# Substitutions in a minibinder against ribose 5-phosphate isomerase B

The target is ribose 5-phosphate isomerase B from Clostridia.

Target sequence: MKIGFGNDHAARGEIRAELMEHLKSRGHEVVDFGYAGEGAADYPVYARKVAHAVLSGEVECGILVCGTGIGMSIAANKVHGIRCAVCPDAYSAEKAREHNNANMIAIGARVVGPESLKVIMDSYLGATYNPKYDHRIAQIAEIEQAGE

Starting binder sequence: GRRRLSREELLRRLLRLARQNAPVLREARERGIEILARRVERGFREIYGYSLESIASEFERFSAEDLADIFPGASKAEVRRFARQLAESVRSLR

Co-folded model of the target and the binder:
Amino acid sequence: MKIGFGNDHAARGEIRAELMEHLKSRGHEVVDFGYAGEGAADYPVYARKVAHAVLSGEVECGILVCGTGIGMSIAANKVHGIRCAVCPDAYSAEKAREHNNANMIAIGARVVGPESLKVIMDSYLGATYNPKYDHRIAQIAEIEQAGE
Amino acid sequence: GRRRLSREELLRRLLRLARQNAPVLREARERGIEILARRVERGFREIYGYSLESIASEFERFSAEDLADIFPGASKAEVRRFARQLAESVRSLR
């Protein structure tokens, strides 16, 4: 798959490089939206960049890595058309795609170790959405369109 | 500045966006078309600066094979009708 990758300072340096290299080793194409610098990062900036890449079709899905996954998921979900799931484990990651058709996930580098991050990513990317849930995805889209 | 996409890459990206909206398109066709047209405007016009007409013309290039995973079992005539409806919806945005 073509994947948009975004992170904050909690996953900078060797962690982000290791995760992106893992995705490439699994046959995925990775587009790196950062953060590649030092020091603190404004995580909503990077969540937004990946969300826009998903909406423009530049990438097929997005993976966000921060301390807990929560903040980047909240920010990404403010972008219309995004369904970003926080995935603390492989089962949640699989169901995020299968049941909820998440087009982005967010995972916590301070919640799980690097090997678990890789399993979570693989579980999401290997899952297939089940169309029997179409009516619920449509309901989510209607909430979004209503501007509530 | 933003790089212009090849026609093949533009078509590929538009298909990806349609697939992301597939649940809504299958559940409620006309409403799904409206939502997809708005997302196309945001994803391509606002971000890449493509004209709505150029985007609409690419939707008219969609084939039955291109849309088979969105509308399994749809006839070629049904797929062409969908592509035309989507193109018309995009052209009508202001």

All structures and outcomes described here are computed predictions, not experimental measurements.

## L17I

Carrying L17I, the binder is predicted to interact with the target more strongly than the starting design does. Leu17, in the binder's first helix, packs against the target's Leu55. Ile17 keeps that contact and also reaches Ser56, while the binder's Phe44 loses its own contact with that serine.

Isoleucine is as hydrophobic as leucine but branches closer to the backbone, so the gain probably comes from shape. This variant becomes the reference, the design on which further substitutions are made and against which they are judged.

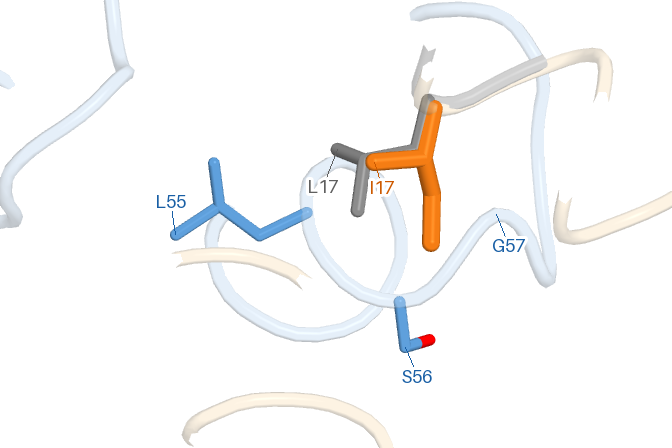
L17I beside the target's Leu55, Ser56 and Gly57, with the old side chain in gray, the new one in orange and target residues in blue. Here and below, any dashes link polar atoms that lie close in one sampled model; the text goes by what most predictions agree on, which may be fewer bonds.

## R42D + I47L

With R42D + I47L, predicted affinity stays about the same. Both positions lie in the binder's second helix. Arg42 only grazes the target's His80, and Asp42 makes no lasting contact. Ile47 brushes the target's His52 and Ser56, and Leu47 brushes only Ser56. Such marginal contacts probably offer little to lose, even with a charge reversal. Neither substitution is kept.

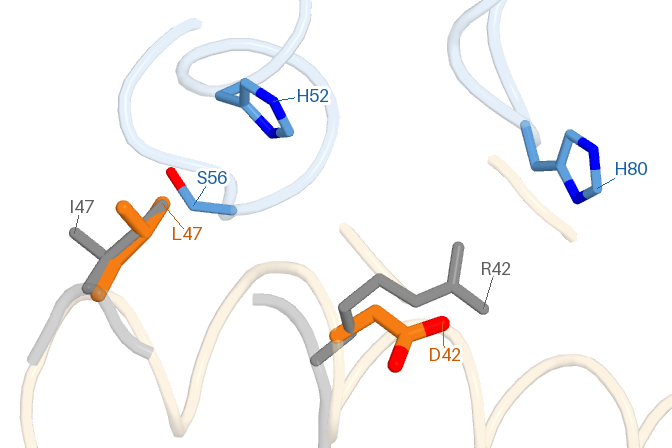
R42D + I47L with the target's His52, Ser56 and His80.

## G43V + I47E

For G43V + I47E, the computed effect on binding is positive. Gly43, in the second helix, has no side chain and hardly reaches the target's Ser56, whereas Val43 packs against it. Glu47 gives up the light contacts of Ile47.

Elsewhere, the binder's Gln20 trades a hydrogen bond to the backbone of the target's Val54 for bonds to the Glu60 backbone and Asn103. The binder's Arg31 stops packing on Glu142 and Gln145. Filling the space beside Ser56 is a plausible source of the gain, but the two substitutions cannot be separated. Both enter the reference.

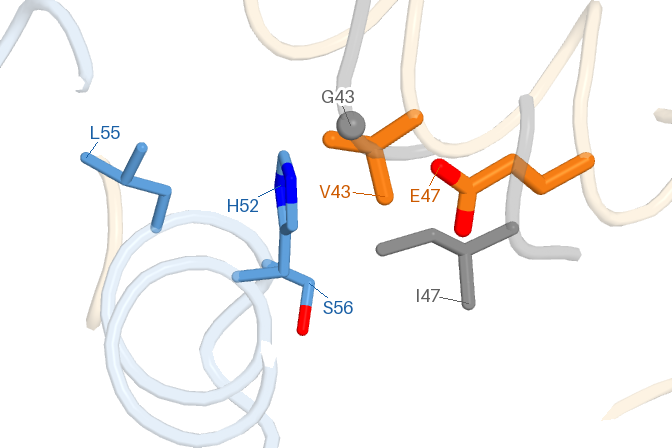
G43V + I47E with the target's His52, Leu55 and Ser56.

## P23R + R38K

After P23R + R38K, the binder is predicted to hold the target far more loosely than the reference does. Pro23, in the first helix, normally rests against the target's Tyr129, Asp134 and Ile137, while Arg38, in the second, just skims Gln145. The variant cannot be placed reliably on the target, so its new contacts are unknown.

Replacing a compact, nonpolar ring with a long, charged side chain looks more disruptive than exchanging arginine for lysine at the margin, though this is only an inference. The reference stands.

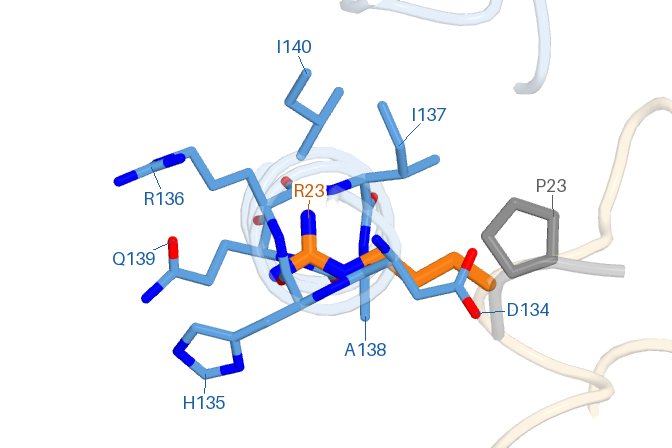
P23R, with the variant laid onto the reference's pose, near the target's Asp134, His135, Ile137 and Ala138.

## R13K + R38N

R13K + R38N yields a binder expected to grip the target much less firmly. Arg13, in the first helix, lies against the target's loop residues Gly57 and Glu58. Lys13 keeps Gly57 and hydrogen-bonds to the Ser56 backbone, but leaves Glu58. Asn38 loses the faint touch on Gln145.

The binder's Arg16 also loses its bond to the Glu58 backbone, and its Val24 comes off Ala138, although its Arg31 regains packing on Gln145. Lysine preserves the charge but lacks arginine's broad, flat tip, which may matter against this loop. Position 38 could also contribute, and both substitutions are dropped.

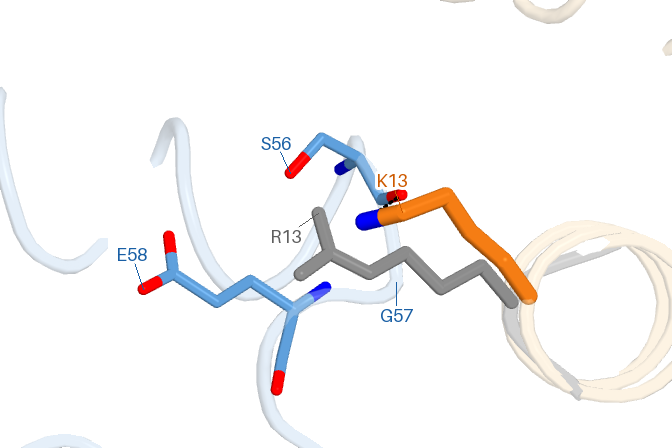
R13K with the target's Ser56, Gly57 and Glu58.

## Q20N + A28N

According to the prediction, Q20N + A28N makes the binder better at holding the target. Gln20, in the first helix, hydrogen-bonds to the target's Glu60 backbone and Asn103. Asn20 gives up Glu60, keeps the bond to Asn103 and packs against it too. It also bonds to Arg83, on a target strand, through both its side chain and its backbone.

Asparagine carries the same amide on a shorter stalk, which seems to suit these polar partners. Position 28, in a binder loop, has no stable contact before or after, though an indirect effect is possible. Both substitutions join the reference.

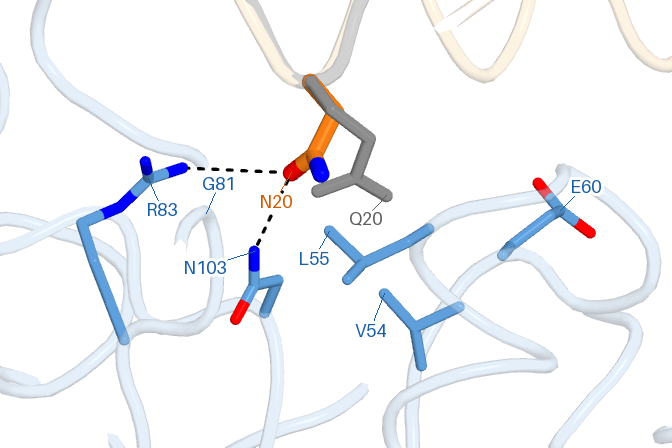
Q20N with the target's Glu60, Arg83 and Asn103.

## R16P + P23R

Carrying R16P + P23R, the binder forms a far weaker predicted interaction than the reference, with no dependable placement on the target. Arg16, in the first helix, had hydrogen-bonded to the backbones of the target's Gly57 and Glu58 and packed against Gly57 and Glu60. Proline cannot donate those bonds and tends to disrupt the middle of a helix.

P23R again removes the ring that sits against Tyr129, Asp134 and Ile137. Its recurrence makes it suspect, but either substitution could be damaging here. Neither is retained.

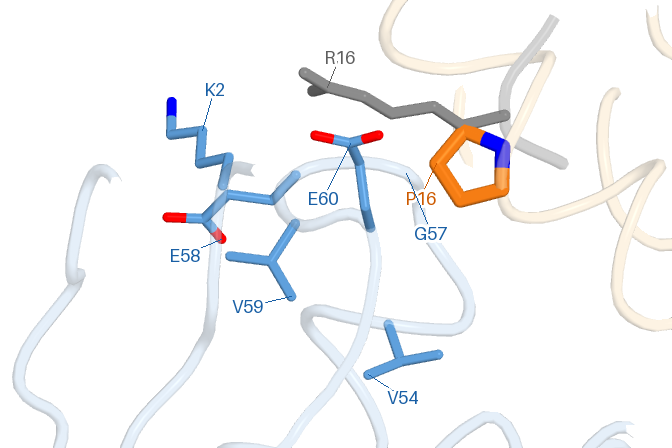
R16P, with the variant laid onto the reference's pose, near the target's Lys2, Gly57, Glu58 and Glu60.

## R3E + L11K

With R3E + L11K, affinity will probably stay put. Position 3 is in the binder's opening loop and position 11 in its first helix. Neither contacts the target consistently with the old or new residue, which likely explains why these changes in charge are tolerated. The reference is unchanged.

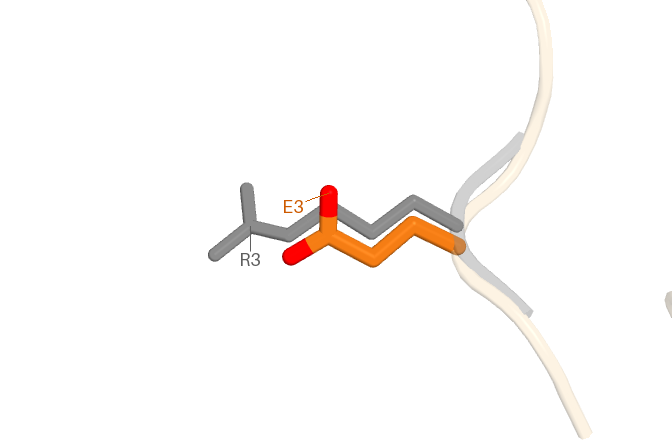
R3E, with no target residue close enough to be drawn.

## R39I

The computed effect of R39I on binding is essentially flat. Arg39, in the second helix, packs on the target's Leu55 and hydrogen-bonds to the His80 backbone. Ile39 keeps the packing but cannot make the bond, and the binder's Arg31 gains packing on Glu142. Either the bond is worth little or the other changes offset it. Arg39 stays.

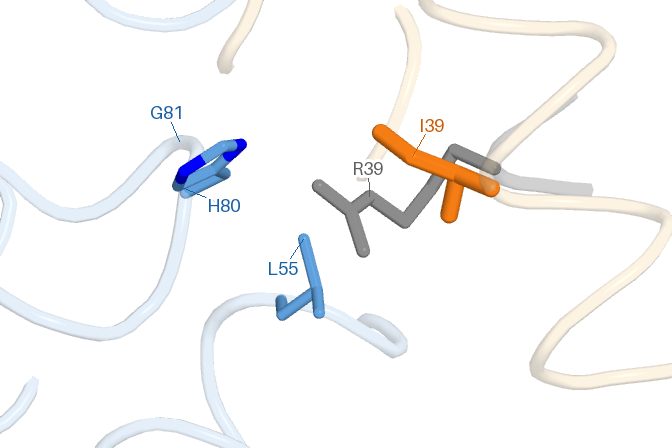
R39I with the target's Leu55, His80 and Gly81.

## R2K

After R2K, the binder is predicted to hold on about as tightly as the reference. Arg2, in the opening loop, makes only glancing contact with the target's Glu58, and Lys2 makes none that persists. The charge is preserved and little seems to depend on that contact. The substitution is not adopted.

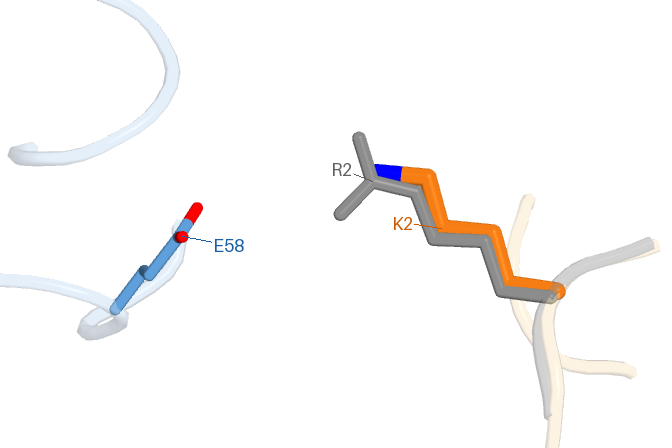
R2K with the target's Glu58.

## I17L + N20Q

I17L + N20Q yields a binder predicted to grip less firmly than the reference. It restores two starting residues in the first helix. Leu17 packs on the target's Leu55 and Ser56, where Ile17 now contacts only Ser56. Gln20 abandons Arg83 and Asn103, instead packing on Val54 and bonding to its backbone.

The binder's Arg31 gains packing on Glu142, and its Arg16 is no longer close to the target's like-charged Lys2, yet these changes do not compensate. The result fits the earlier gains from Ile17 and Asn20, without showing how much each reversal costs. Both residues stay in the reference.

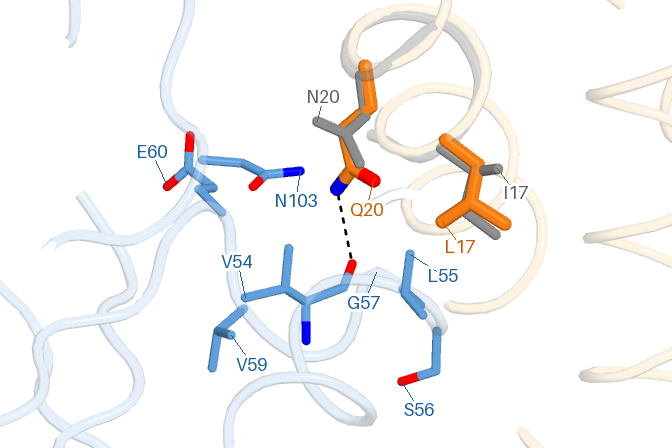
I17L + N20Q with the target's Val54, Leu55, Ser56 and Asn103.

## N20R

According to the prediction, N20R makes the binder much worse at holding the target. Arg20 bonds to the backbones of the target's Val54 and Glu60 and packs on Val54 and Asn103, but the hydrogen bonds to Arg83 and Asn103 disappear. The binder's Arg13 gains contact with Ser56, and its Ile17 with Leu55.

This single substitution shows that position 20 matters, and that new contacts need not make up for lost ones. Like glutamine, arginine may be too long to engage Arg83 as asparagine does, and its positive charge may be unwelcome there too. Asn20 remains.

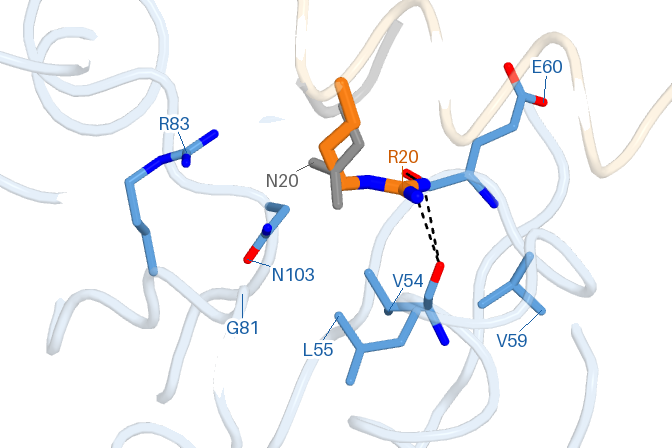
N20R with the target's Val54, Glu60, Arg83 and Asn103.

## E30P

Carrying E30P, the binder roughly matches the reference in predicted binding. Neither Glu30 nor Pro30 has a lasting contact with the target. The position lies near the start of the second helix, where proline is generally easier to accommodate than in the middle. The reference keeps Glu30.

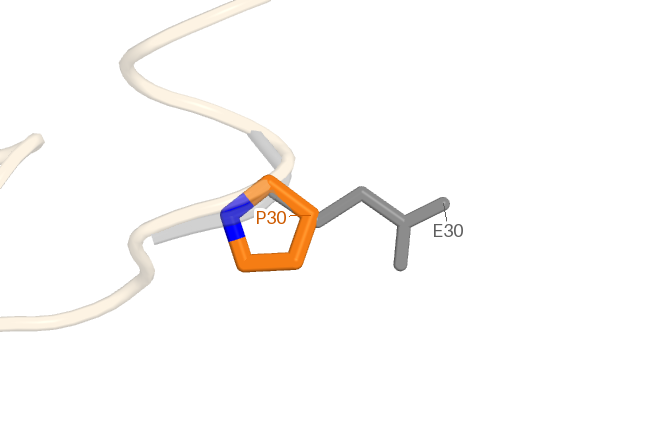
E30P, with no target residue close enough to be drawn.

## R26P + V43A

With R26P + V43A, predicted affinity falls sharply, and no convincing bound arrangement emerges. Arg26, in the first helix, had packed against the target's Asp134 and formed a salt bridge with it. Val43 had packed on Ser56. Proline removes the charge and may distort the helix, while alanine offers less bulk for packing. The loss cannot be assigned to one of them, and both are discarded.

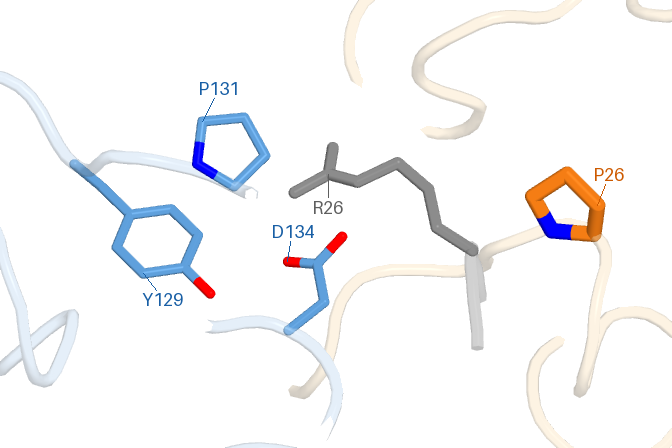
R26P, with the variant laid onto the reference's pose, near the target's Tyr129, Pro131 and Asp134.

## R26A

For R26A alone, the computed effect on binding is strongly negative. Ala26 scarcely reaches the target's Asp134, and the salt bridge is gone. The binder's Asn20 also loses a hydrogen bond to Arg83, while its Arg13 gains one to the Ser56 backbone.

Alanine suits helices well, so the loss points to the missing arginine side chain. Its reach and charge probably anchor this end of the helix, which would also help explain the preceding variant. Arg26 is retained.

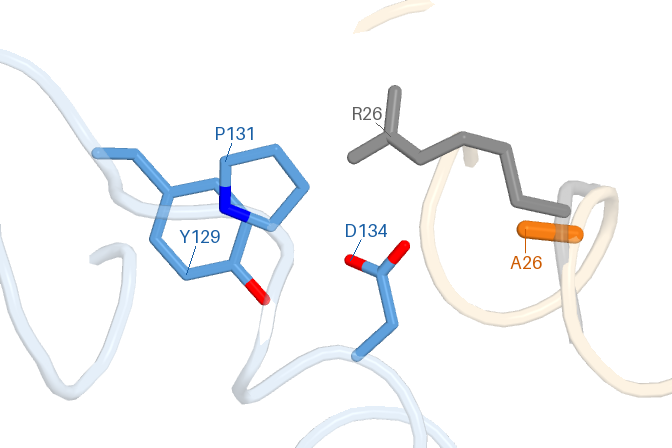
R26A with the target's Tyr129, Pro131 and Asp134.

## R16Q + R38G

After R16Q + R38G, the binder is expected to hold the target more loosely. Gln16 still packs on the target's Gly57 and Glu60, but loses the bonds to the Gly57 and Glu58 backbones. The binder's Arg12 takes over those bonds, along with the proximity to the target's Lys2. Meanwhile, the binder's Asn20 loses its side-chain bonds to Arg83 and Asn103.

Arg12 may be an imperfect stand-in that shifts the first helix. Gly38, which has no stable target contact, could also make the second helix less stable. Neither substitution is carried forward.

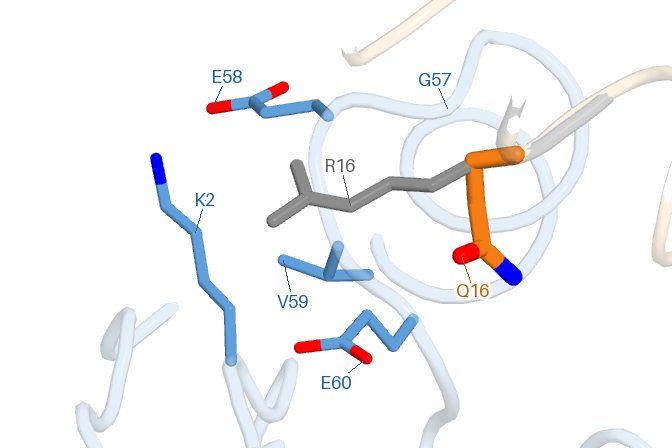
R16Q with the target's Lys2, Gly57, Glu58 and Glu60.

## V40A

V40A yields a binder predicted to grip about as firmly as the reference. Position 40, in the second helix, makes no persistent target contact as valine or alanine, so the smaller side chain apparently costs the interface nothing. Val40 stays.

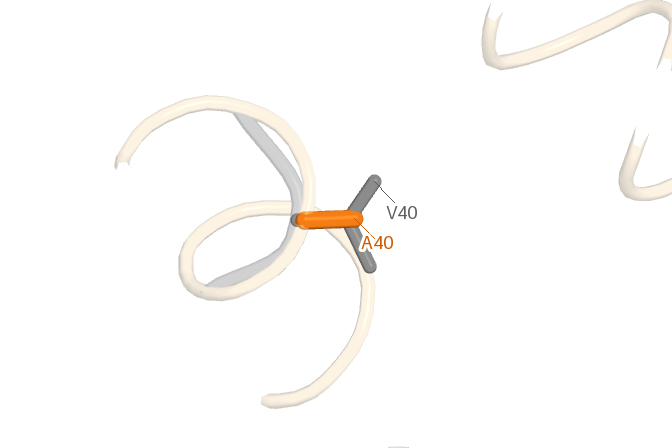
V40A, with no target residue close enough to be drawn.

## The final design

The best design carries L17I + Q20N + A28N + G43V + I47E. It is predicted to bind far better than the starting design, and its interface is modelled with confidence.

Final binder sequence: GRRRLSREELLRRLLRIARNNAPVLRENRERGIEILARRVERVFREEYGYSLESIASEFERFSAEDLADIFPGASKAEVRRFARQLAESVRSLR

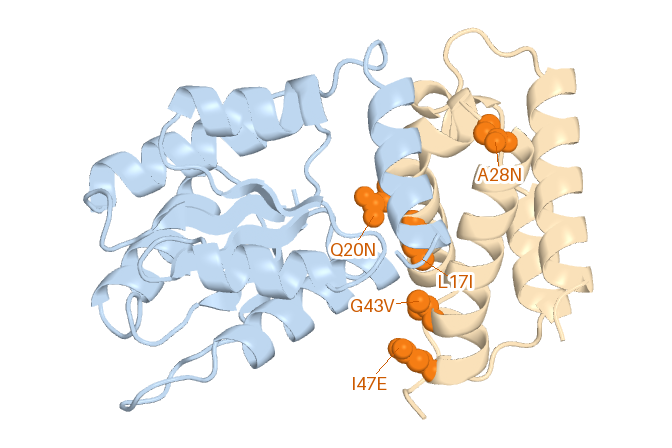
The whole final complex, with the target in pale blue, the binder in pale orange and the side chains that differ from the start as orange spheres.

## What this target wants from a binder

The predictions favor an interface carried mainly by the binder's first helix. Position 20 suits a short amide, asparagine, bonded to the target's Arg83 and Asn103. Position 26 suits arginine, paired with Asp134. Position 17 prefers isoleucine to leucine beside Leu55 and Ser56. Single substitutions support each of these choices.

Paired substitutions more tentatively favor arginines at binder positions 13 and 16 against the target's Gly57–Glu60 loop, compact Pro23 against Tyr129, Asp134 and Ile137, and Val43 against Ser56. The binder's Val24, Glu27, Arg31 and Ile35 contact the target helix running from His135 to Gln145, but their preferences are untested. Position 39 accepts arginine or isoleucine against Leu55.

The predictions argue against longer side chains at binder position 20 and against removing Arg26. They also suggest avoiding arginine at 23 and proline at 16. Arg38 deserves caution despite its slight contact, since every variant replacing it fares worse, though always alongside another substitution. The changes tried at positions 2, 3, 11, 30, 40 and 42, all with little or no target contact, leave predicted binding about the same.